# Fitting a nanobody to a MarR-type helical surface

The surface this nanobody covers is built from helices, with a hydrophobic patch of valine, isoleucine, alanine and proline bordered by polar and charged side chains. It belongs to an HTH MarR-type domain-containing protein. However plausible they look, the structures and binding effects described here are all computed, not measured.

Target sequence: MVAACVCLNLRKMSRTITQMYDDALKPSGLRSTQLPVLVTLVSNGPMTVSRMADDLVMDRTSLSRLLRPLVTRGLIRMTPGADRRTRELSITPRGRESVVAAIPMWDTIQNEVLARLGQRRWRDLSDSLSVAAAFGR

Starting nanobody: EVQLVESGGGVVQPGGSLRLSCVASRITKSPDAMAWYRQTPGNQRDWLATIIDTGTTKYADSVKGRFTVSRDNAKNTVYLQMNSLRPEDTALYYCRDLITNYWGQGTLVTVSS

The two are predicted to dock like this:
């Protein structure tokens, strides 16, 4: 019964993998959930909180909680947009430096996880995750 | 699509120097963050150095003080200056666009007497 539950098994996998990535990223001062935010801003430039939430498939409340430490630490800047209901996010020089430090650490744990899974198992898993992610669309 | 081409590899004696180049083409803007990696047979690619668009650099402990990464934005080129080379620096050297995850084909550096 427990072993067959899709939701529980995905949650167990997520917690396990998240902990591994958080441990690997610890010297950078970033968590595994924070790095995608910073990388997105480096890649795309400034953007609204709404667009970031859509890009990360997060609700606004969860994203706001995620963003708060990044603003407090001076890694991102949040300013009012032209529209009264929007906020604009941008990365700071400290935020860019954090990305620089974190990406090679991310590579190390990424390579370890992929080596333990094997390339075929990762591809099959990735395909299944893509299918499941579309359920909410 | 982005294309990265490394050059400057070759055979050098221990204690010698080499300068590697990585030219980015088919781009719409200068790459935000570029890095150098190396790989020996049977091993994972090891990160060496990173440079971002503002000029900030980071180095792996194994090469700090011996290797220097730099960039020329006008030429869309990133360089790796390698000094005080050792036999253990023998490897295939790659450049990588960290954000888009494009890799070059690599350039071989052999350090032997």
């Amino acid at each position: 019964m427990v072993a067959a539950c899709v939701c529980l098994n995905l949650r167990k996998m997520s917690r396990t993998i998240t902990q591994m990535y958080d441990d690997a990223l610890k010297p950078s001062g970033l968590r595994s959930t924070q790095l995608p935010v910073l990388v997105t801003l480096v890649s795309n430039g400034p953007m609204t909180v709404s667009r970031m939430a859509d890009d990360l498939v997060m609700d606004r409340t969860s994203l706001s909680r995620l963003l708060r430490p990044l603003v407090t630490r001076g890694l991102i800047r949040m300013t009012p947009g032209a529209d009264r209901r929007t906020r604009e996010l941008s990365i700071t020089p400290r935020g860019r430096e954090s990305v620089v430090a974190a990406i090679p650490m991310w590579d190390t744990i990424q390579n370890e996880v992929l080596a333990r899974l094997g390339q075929r198992r990762w591809r099959d898993l990735s395909d299944s995750l893509s299918v499941a992610a579309a359920f909410g669309r | 699509e982005v294309q990265l081409v490394e050059s400057g590899g070759g055979v050098v004696q221990p204690g010698g120097s080499l300068r590697l180049s990585c030219v980015a083409s088919r781009i719409t803007k200068s790459p935000d963050a570029m890095a150098w990696y190396r790989q020996t047979p049977g091993n994972q690619r090891d990160w060496l150095a990173t440079i971002i668009d503002t000029g900030t650099t980071k180095y792996a402990d194994s090469v700090k003080g011996r290797f220097t990464v730099s960039r020329d934005n006008a030429k869309n080129t990133v360089y790796l200056q390698m000094n005080s080379l050792r036999p253990e620096d023998t490897a295939l050297y790659y450049c990588r666009d960290l954000i888009t995850n494009y890799w070059g084909q690599g350039t071989l550096v052999t350090v032997s007497s």

Numbering runs sequentially along each chain, without an antibody scheme. Both chains have an R96, so watch which is meant.

At the start, the binder's CDR2 loop lies against target V100 and A101, while CDR3 reaches V42, S43, I103 and D107. Framework residues Y37, Q44 and W47 meet target D107, N111 and P104, respectively. Each round modifies the reference, the best design so far, and is judged against it.

## Round 1: I52L+T54K

In the binder's CDR2, I52 rests on target V100, and T54 has no consistent partner. With I52L+T54K, the binder is expected to bind about as tightly. The variant cannot be placed reliably, so contacts offer no explanation, and the starting design remains the reference.

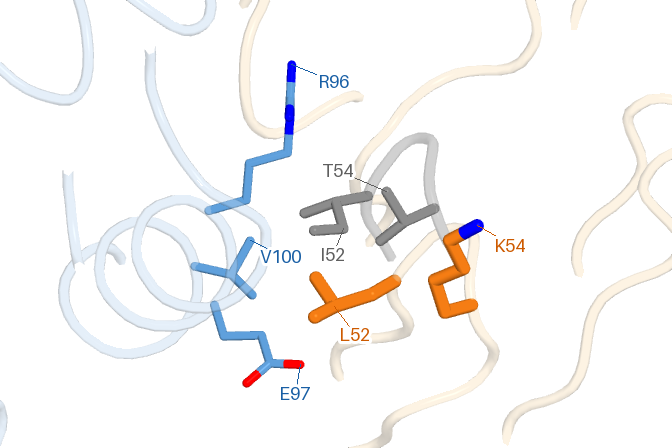
I52L+T54K near target R96, E97 and V100, with old side chains gray, new ones orange and target residues blue. Each close-up shows one of several predicted models, with close polar atoms joined by dashes; a bond that most other predictions lack is treated as absent in the text.

## Round 2: I99L

Binder I99, in CDR3, touches target V42 and S43. Under I99L, the interface is predicted to become stronger. Leucine keeps V42 and trades S43 for target R96, V99 and V100. Branching farther from the backbone probably lets the same volume fit this patch better. I99L joins the reference.

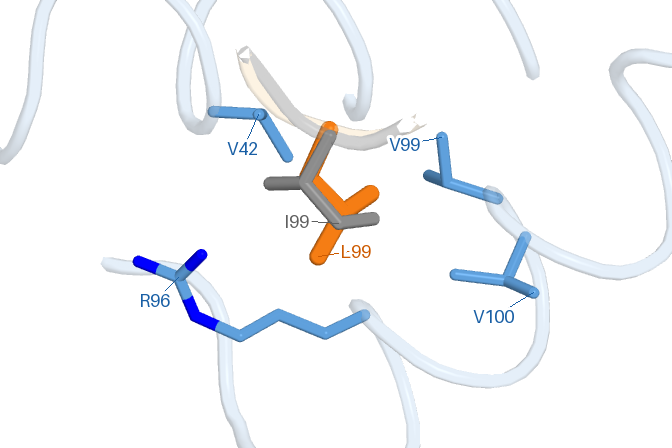
I99L with target V42, R96, V99 and V100, the old binder overlaid on the new pose.

## Round 3: A33K

The binder's small CDR1 residue A33 sits against target V100. When you put A33K into the binder, predicted affinity falls sharply. No dependable binding geometry emerges, but a positive charge may be unwelcome beside valine and near target R96.

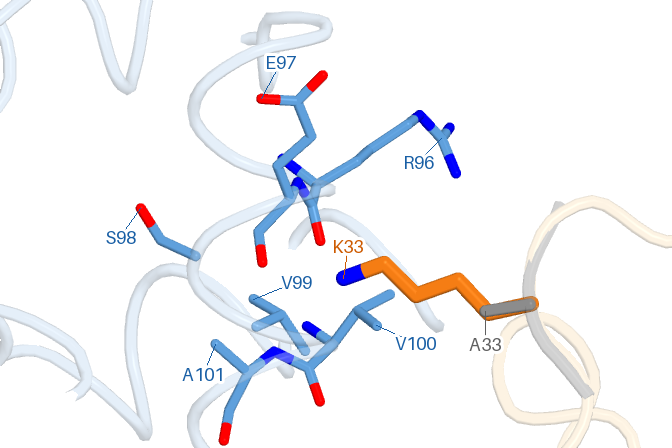
A33K overlaid on the earlier pose, beside target R96 through A101.

## Round 4: R96S

Binder R96, in CDR3, forms a salt bridge with target D107. If the binder undergoes R96S, its complex is expected to form far less readily. The new arrangement is uncertain, though serine has neither the charge nor the reach to replace that bridge.

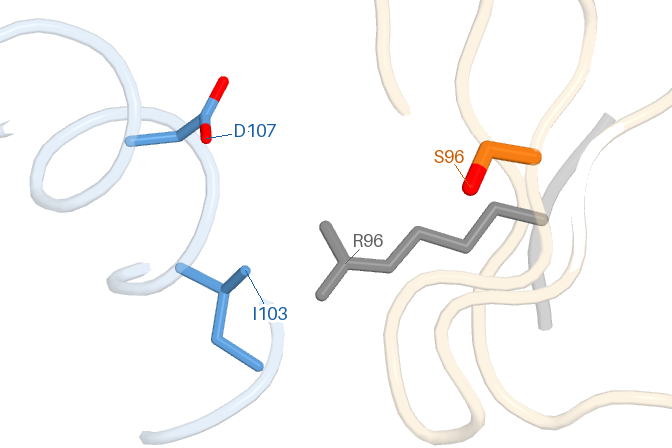
Binder R96S beside target I103 and D107.

## Round 5: L99H

Binder L99 nestles among target V42, R96, V99 and V100. With L99H, the binder is expected to bind much less tightly. Its placement is unresolved, and a flat, polar ring is probably a poor partner for these valines.

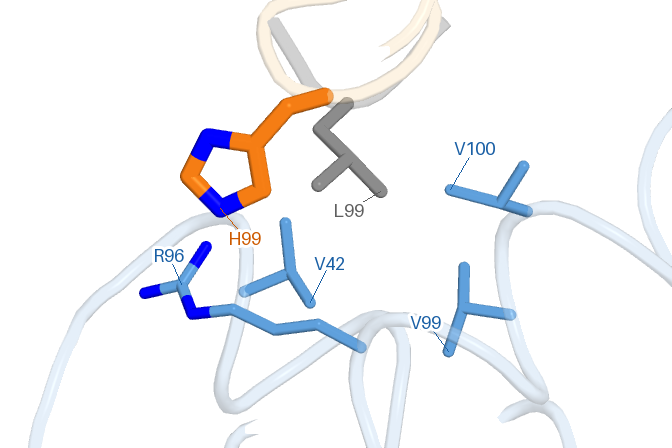
L99H on the earlier pose, with target V42, R96, V99 and V100.

## Round 6: L98Y

Next door in CDR3, L98 leans on target I103. Under L98Y, the modelled interface becomes far weaker. No new contacts can be trusted, but tyrosine's rigid ring and hydroxyl may not fit where leucine does.

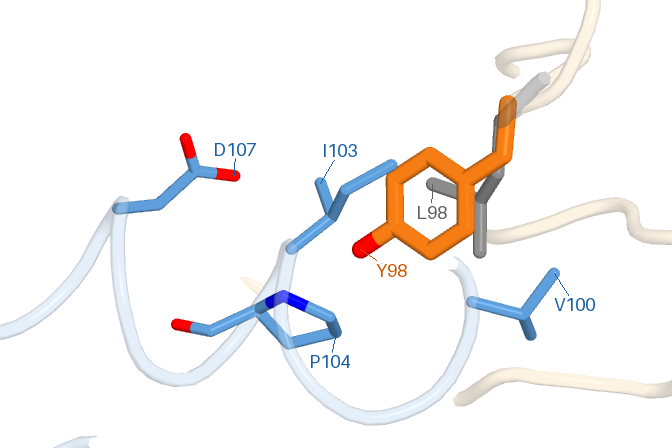
L98Y on the earlier pose, with target V100, I103, P104 and D107.

## Round 7: R96L

This substitution replaces the binder arginine paired with target D107. When you put R96L into the binder, computed affinity drops steeply. The variant has no clear seat on the target, and the loss suggests that hydrocarbon bulk cannot stand in for the charge pair.

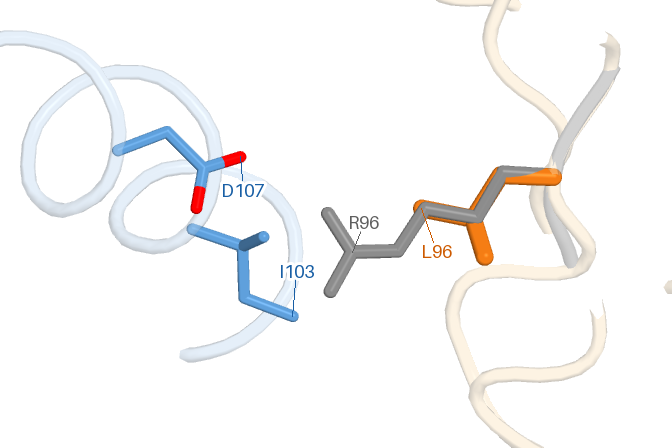
Binder R96L on the earlier pose, near target I103 and D107.

## Round 8: L99W

Tryptophan replaces the binder leucine that touches target V42, R96, V99 and V100. After L99W, the complex is predicted to form much less readily. Its geometry is in doubt, but the large ring may simply need more room than is available.

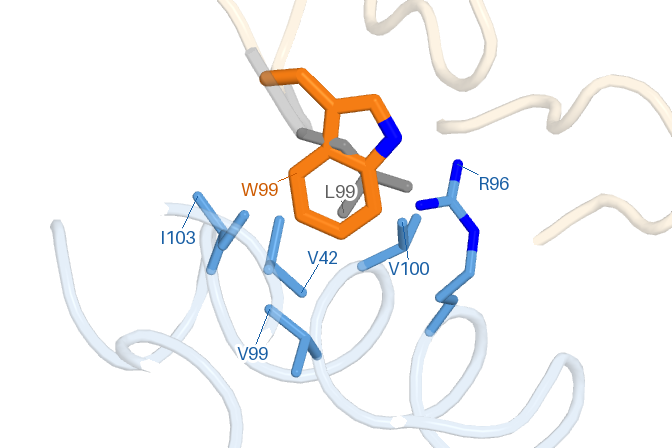
L99W among target V42, R96, V99, V100 and I103.

## Round 9: R96Q

Glutamine takes the place of binder R96, the partner of target D107. With R96Q, the binder is expected to bind far less tightly. There is no reliable structure to inspect. Glutamine can donate hydrogen bonds, but like serine and leucine it is neutral, which points to a need for charge.

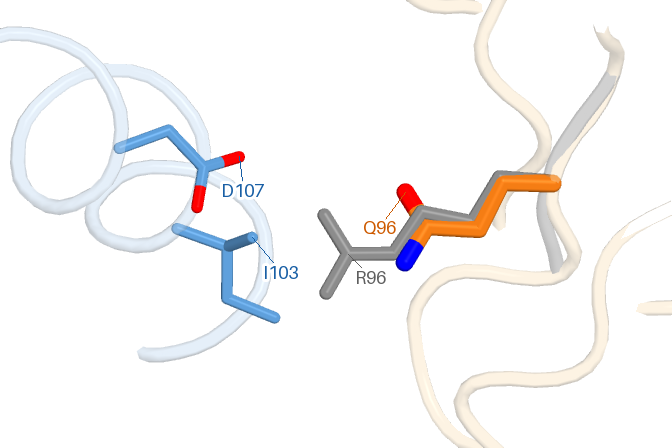
Binder R96Q on the earlier pose, beside target I103 and D107.

## Round 10: L99R

Binder L99, in contact with target R96 and the nearby valines, becomes arginine. Under L99R, the interface is predicted to weaken greatly. Contacts cannot be assigned, though burying a charge near the target's own arginine is likely to be costly.

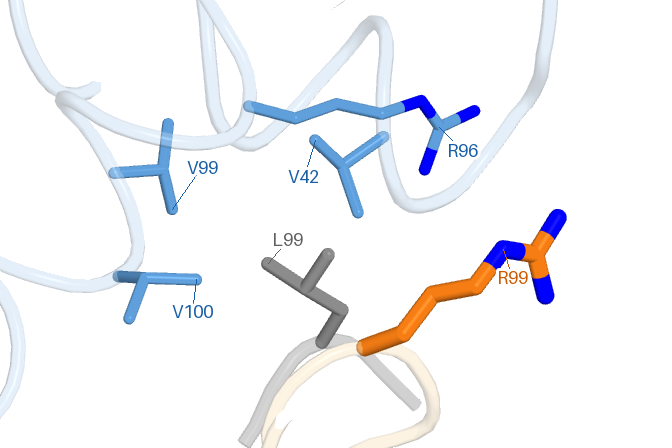
L99R on the earlier pose, with target V42, R96, V99 and V100.

## Round 11: L99V

This substitution shortens the binder side chain lying against target V42, R96, V99 and V100. When you introduce L99V, predicted affinity falls a long way. The binding mode is unclear. Valine branches near the backbone, as isoleucine does, and probably lacks leucine's reach.

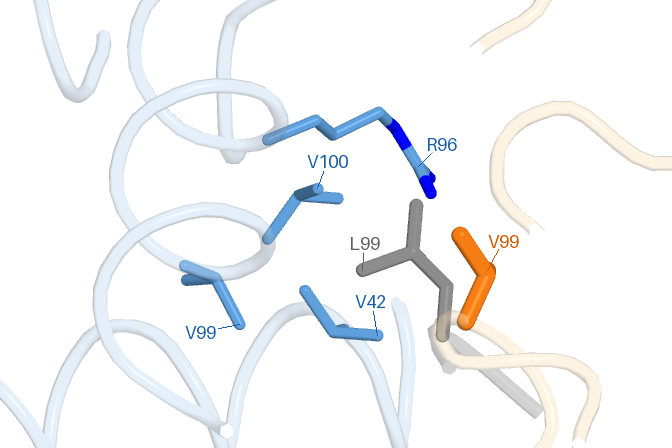
L99V beside target V42, R96, V99 and V100.

## Round 12: A33S+L99Q

Binder A33 and L99 both touch target V100, and L99 also meets V42, R96 and V99. If the binder undergoes A33S+L99Q, the complex is expected to form far less readily. No convincing structure results. Both substitutions bring polar groups to a greasy surface, and either could be responsible.

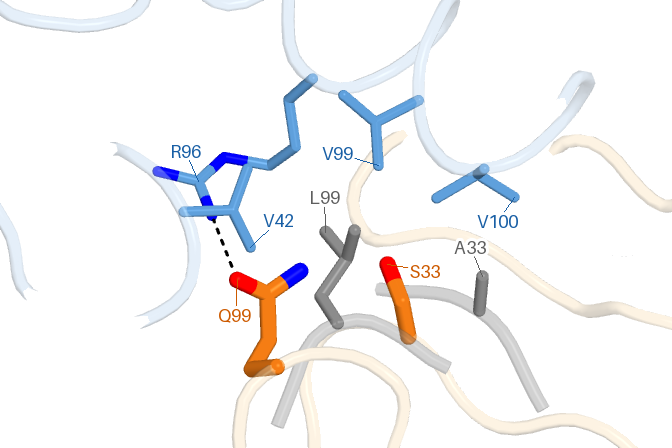
A33S+L99Q with target V42, R96, V99 and V100.

## Round 13: A33W+L98I

In the reference, which still carries only I99L, A33 touches target V100 and L98 touches target I103. With A33W+L98I, the binder is expected to bind more tightly.

The binder shifts, and W33 spreads across target V42, R96, V99, V100 and I103, while I98 stays on I103. Binder I52 picks up target R96, and binder K58 picks up target V100 and A101. The ring's broad hydrophobic coverage is a plausible cause, although neither substitution is tested alone. Both enter the reference.

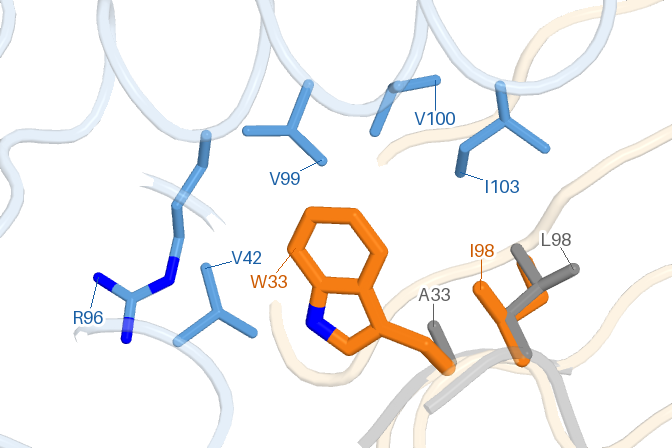
A33W+L98I with target V42, R96, V99, V100 and I103, the old binder overlaid on the new pose.

## Round 14: D53Q+K58L

In CDR2, binder D53 grazes target R96, and K58 lies along target V100 and A101. Under D53Q+K58L, the computed interface becomes much weaker.

Q53 finds no lasting partner, and L58 keeps only V100. As the binder moves, its W33, Q44 and T50 lose target R96, N111 and V100, respectively. Removing a negative charge near arginine could be the cause, as could losing lysine's reach.

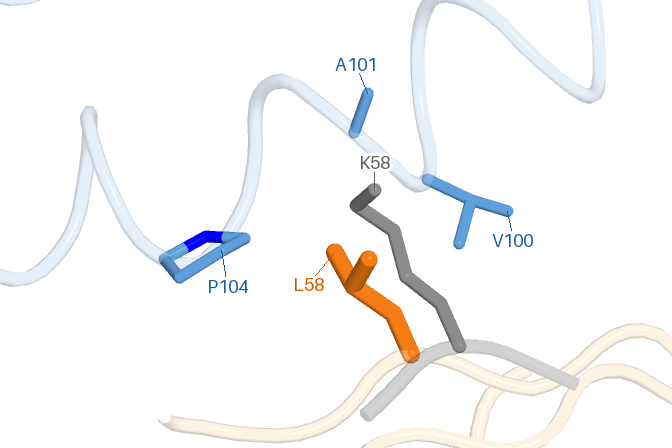
K58L beside target V100, A101 and P104.

## Round 15: T54D

Binder T54 only brushes target R96. When you put T54D into the binder, predicted affinity rises. D54 itself still makes only glancing contact, but its neighbour D53 now forms a salt bridge with target R96. The extra negative charge may help hold that arginine near the loop. T54D is carried forward.

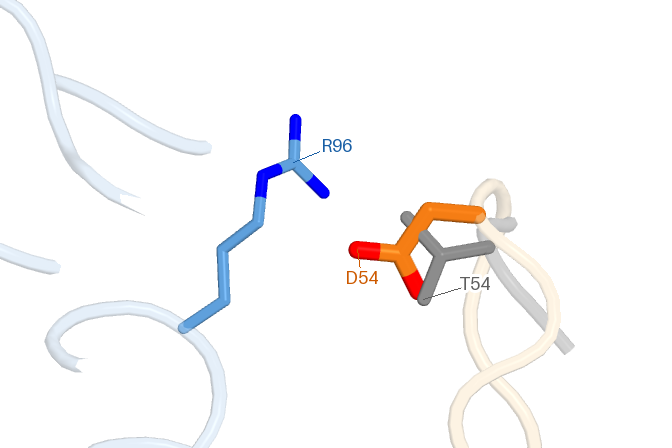
T54D next to target R96.

## Round 16: R96K

Lysine replaces the binder arginine bridged to target D107. After R96K, the complex is predicted to form far less readily.

K96 still makes the bridge and presses against D107, but the binder repositions. Its W33 gains target V39 while losing target R96 and V100, its T56 gains V100, and its D53 loses the bridge to target R96. Charge alone appears insufficient: arginine's length and flat head may set the binder's alignment.

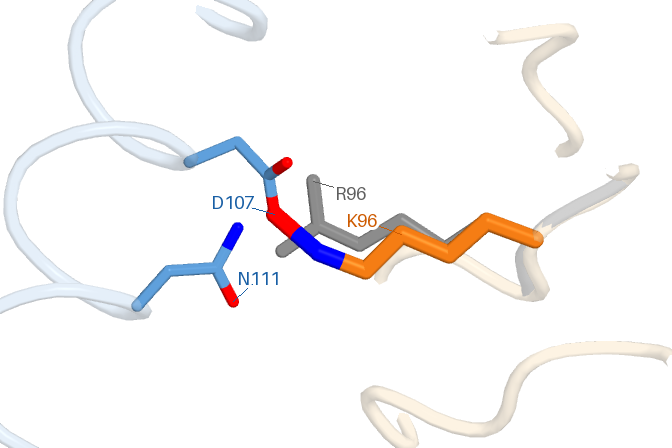
Binder R96K with target D107 and N111, the old binder overlaid on the new pose.

## Round 17: P31M+I98L

Binder P31, in CDR1, skims target V42 and S43, and I98 rests on target I103. With P31M+I98L, the binder is expected to bind less tightly.

M31 has no stable contact, L98 still meets I103, and binder Q44 gains a hydrogen bond to target N111. These contacts do not clearly explain the decline. Proline may steady the loop, or isoleucine may fit better alongside W33. Neither substitution is kept.

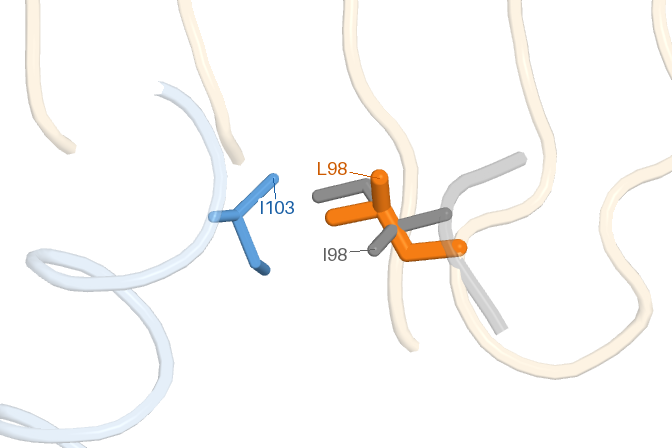
I98L against target I103.

## The final design

The best design carries A33W+T54D+L98I+I99L. It is predicted to bind far better than the starting nanobody, with moderate confidence in the modelled interface.

Final sequence: EVQLVESGGGVVQPGGSLRLSCVASRITKSPDWMAWYRQTPGNQRDWLATIIDDGTTKYADSVKGRFTVSRDNAKNTVYLQMNSLRPEDTALYYCRDILTNYWGQGTLVTVSS

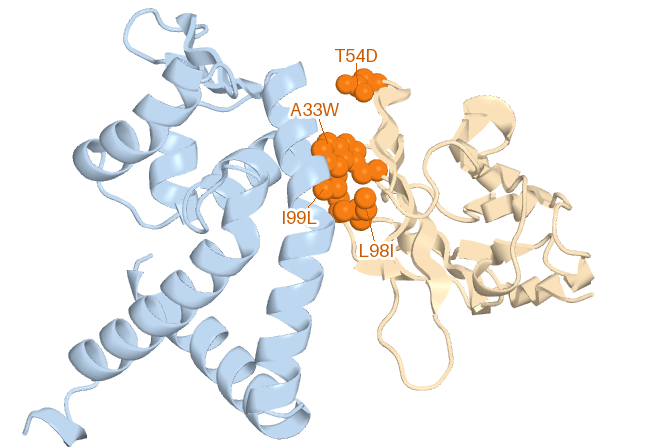
The final complex, with the target pale blue, the binder pale orange and side chains that differ from the start as orange spheres.

## What this target wants

The predictions favor well-fitted hydrophobic side chains over the target's valines and I103. Binder W33 covers much of that patch, together with I98 on I103, T50 and I52 on V100, and L99, which ends up touching only V42. Leucine is the preferred residue of those tried at binder position 99, though all those comparisons precede W33.

Around the patch, they favor complementary charges: arginine at binder position 96 for target D107, and the acidic pair D53 and D54 near target R96. Binder K58 supplies further packing, and the untested framework residues Y37, Q44 and W47 keep their original partners.

They argue against replacing binder R96, even with lysine, and against lysine at binder position 33, tyrosine at 98, or polar, charged, oversized or shortened side chains at 99. Changing binder D53 and K58 together is also disfavored, as is changing P31 together with I98.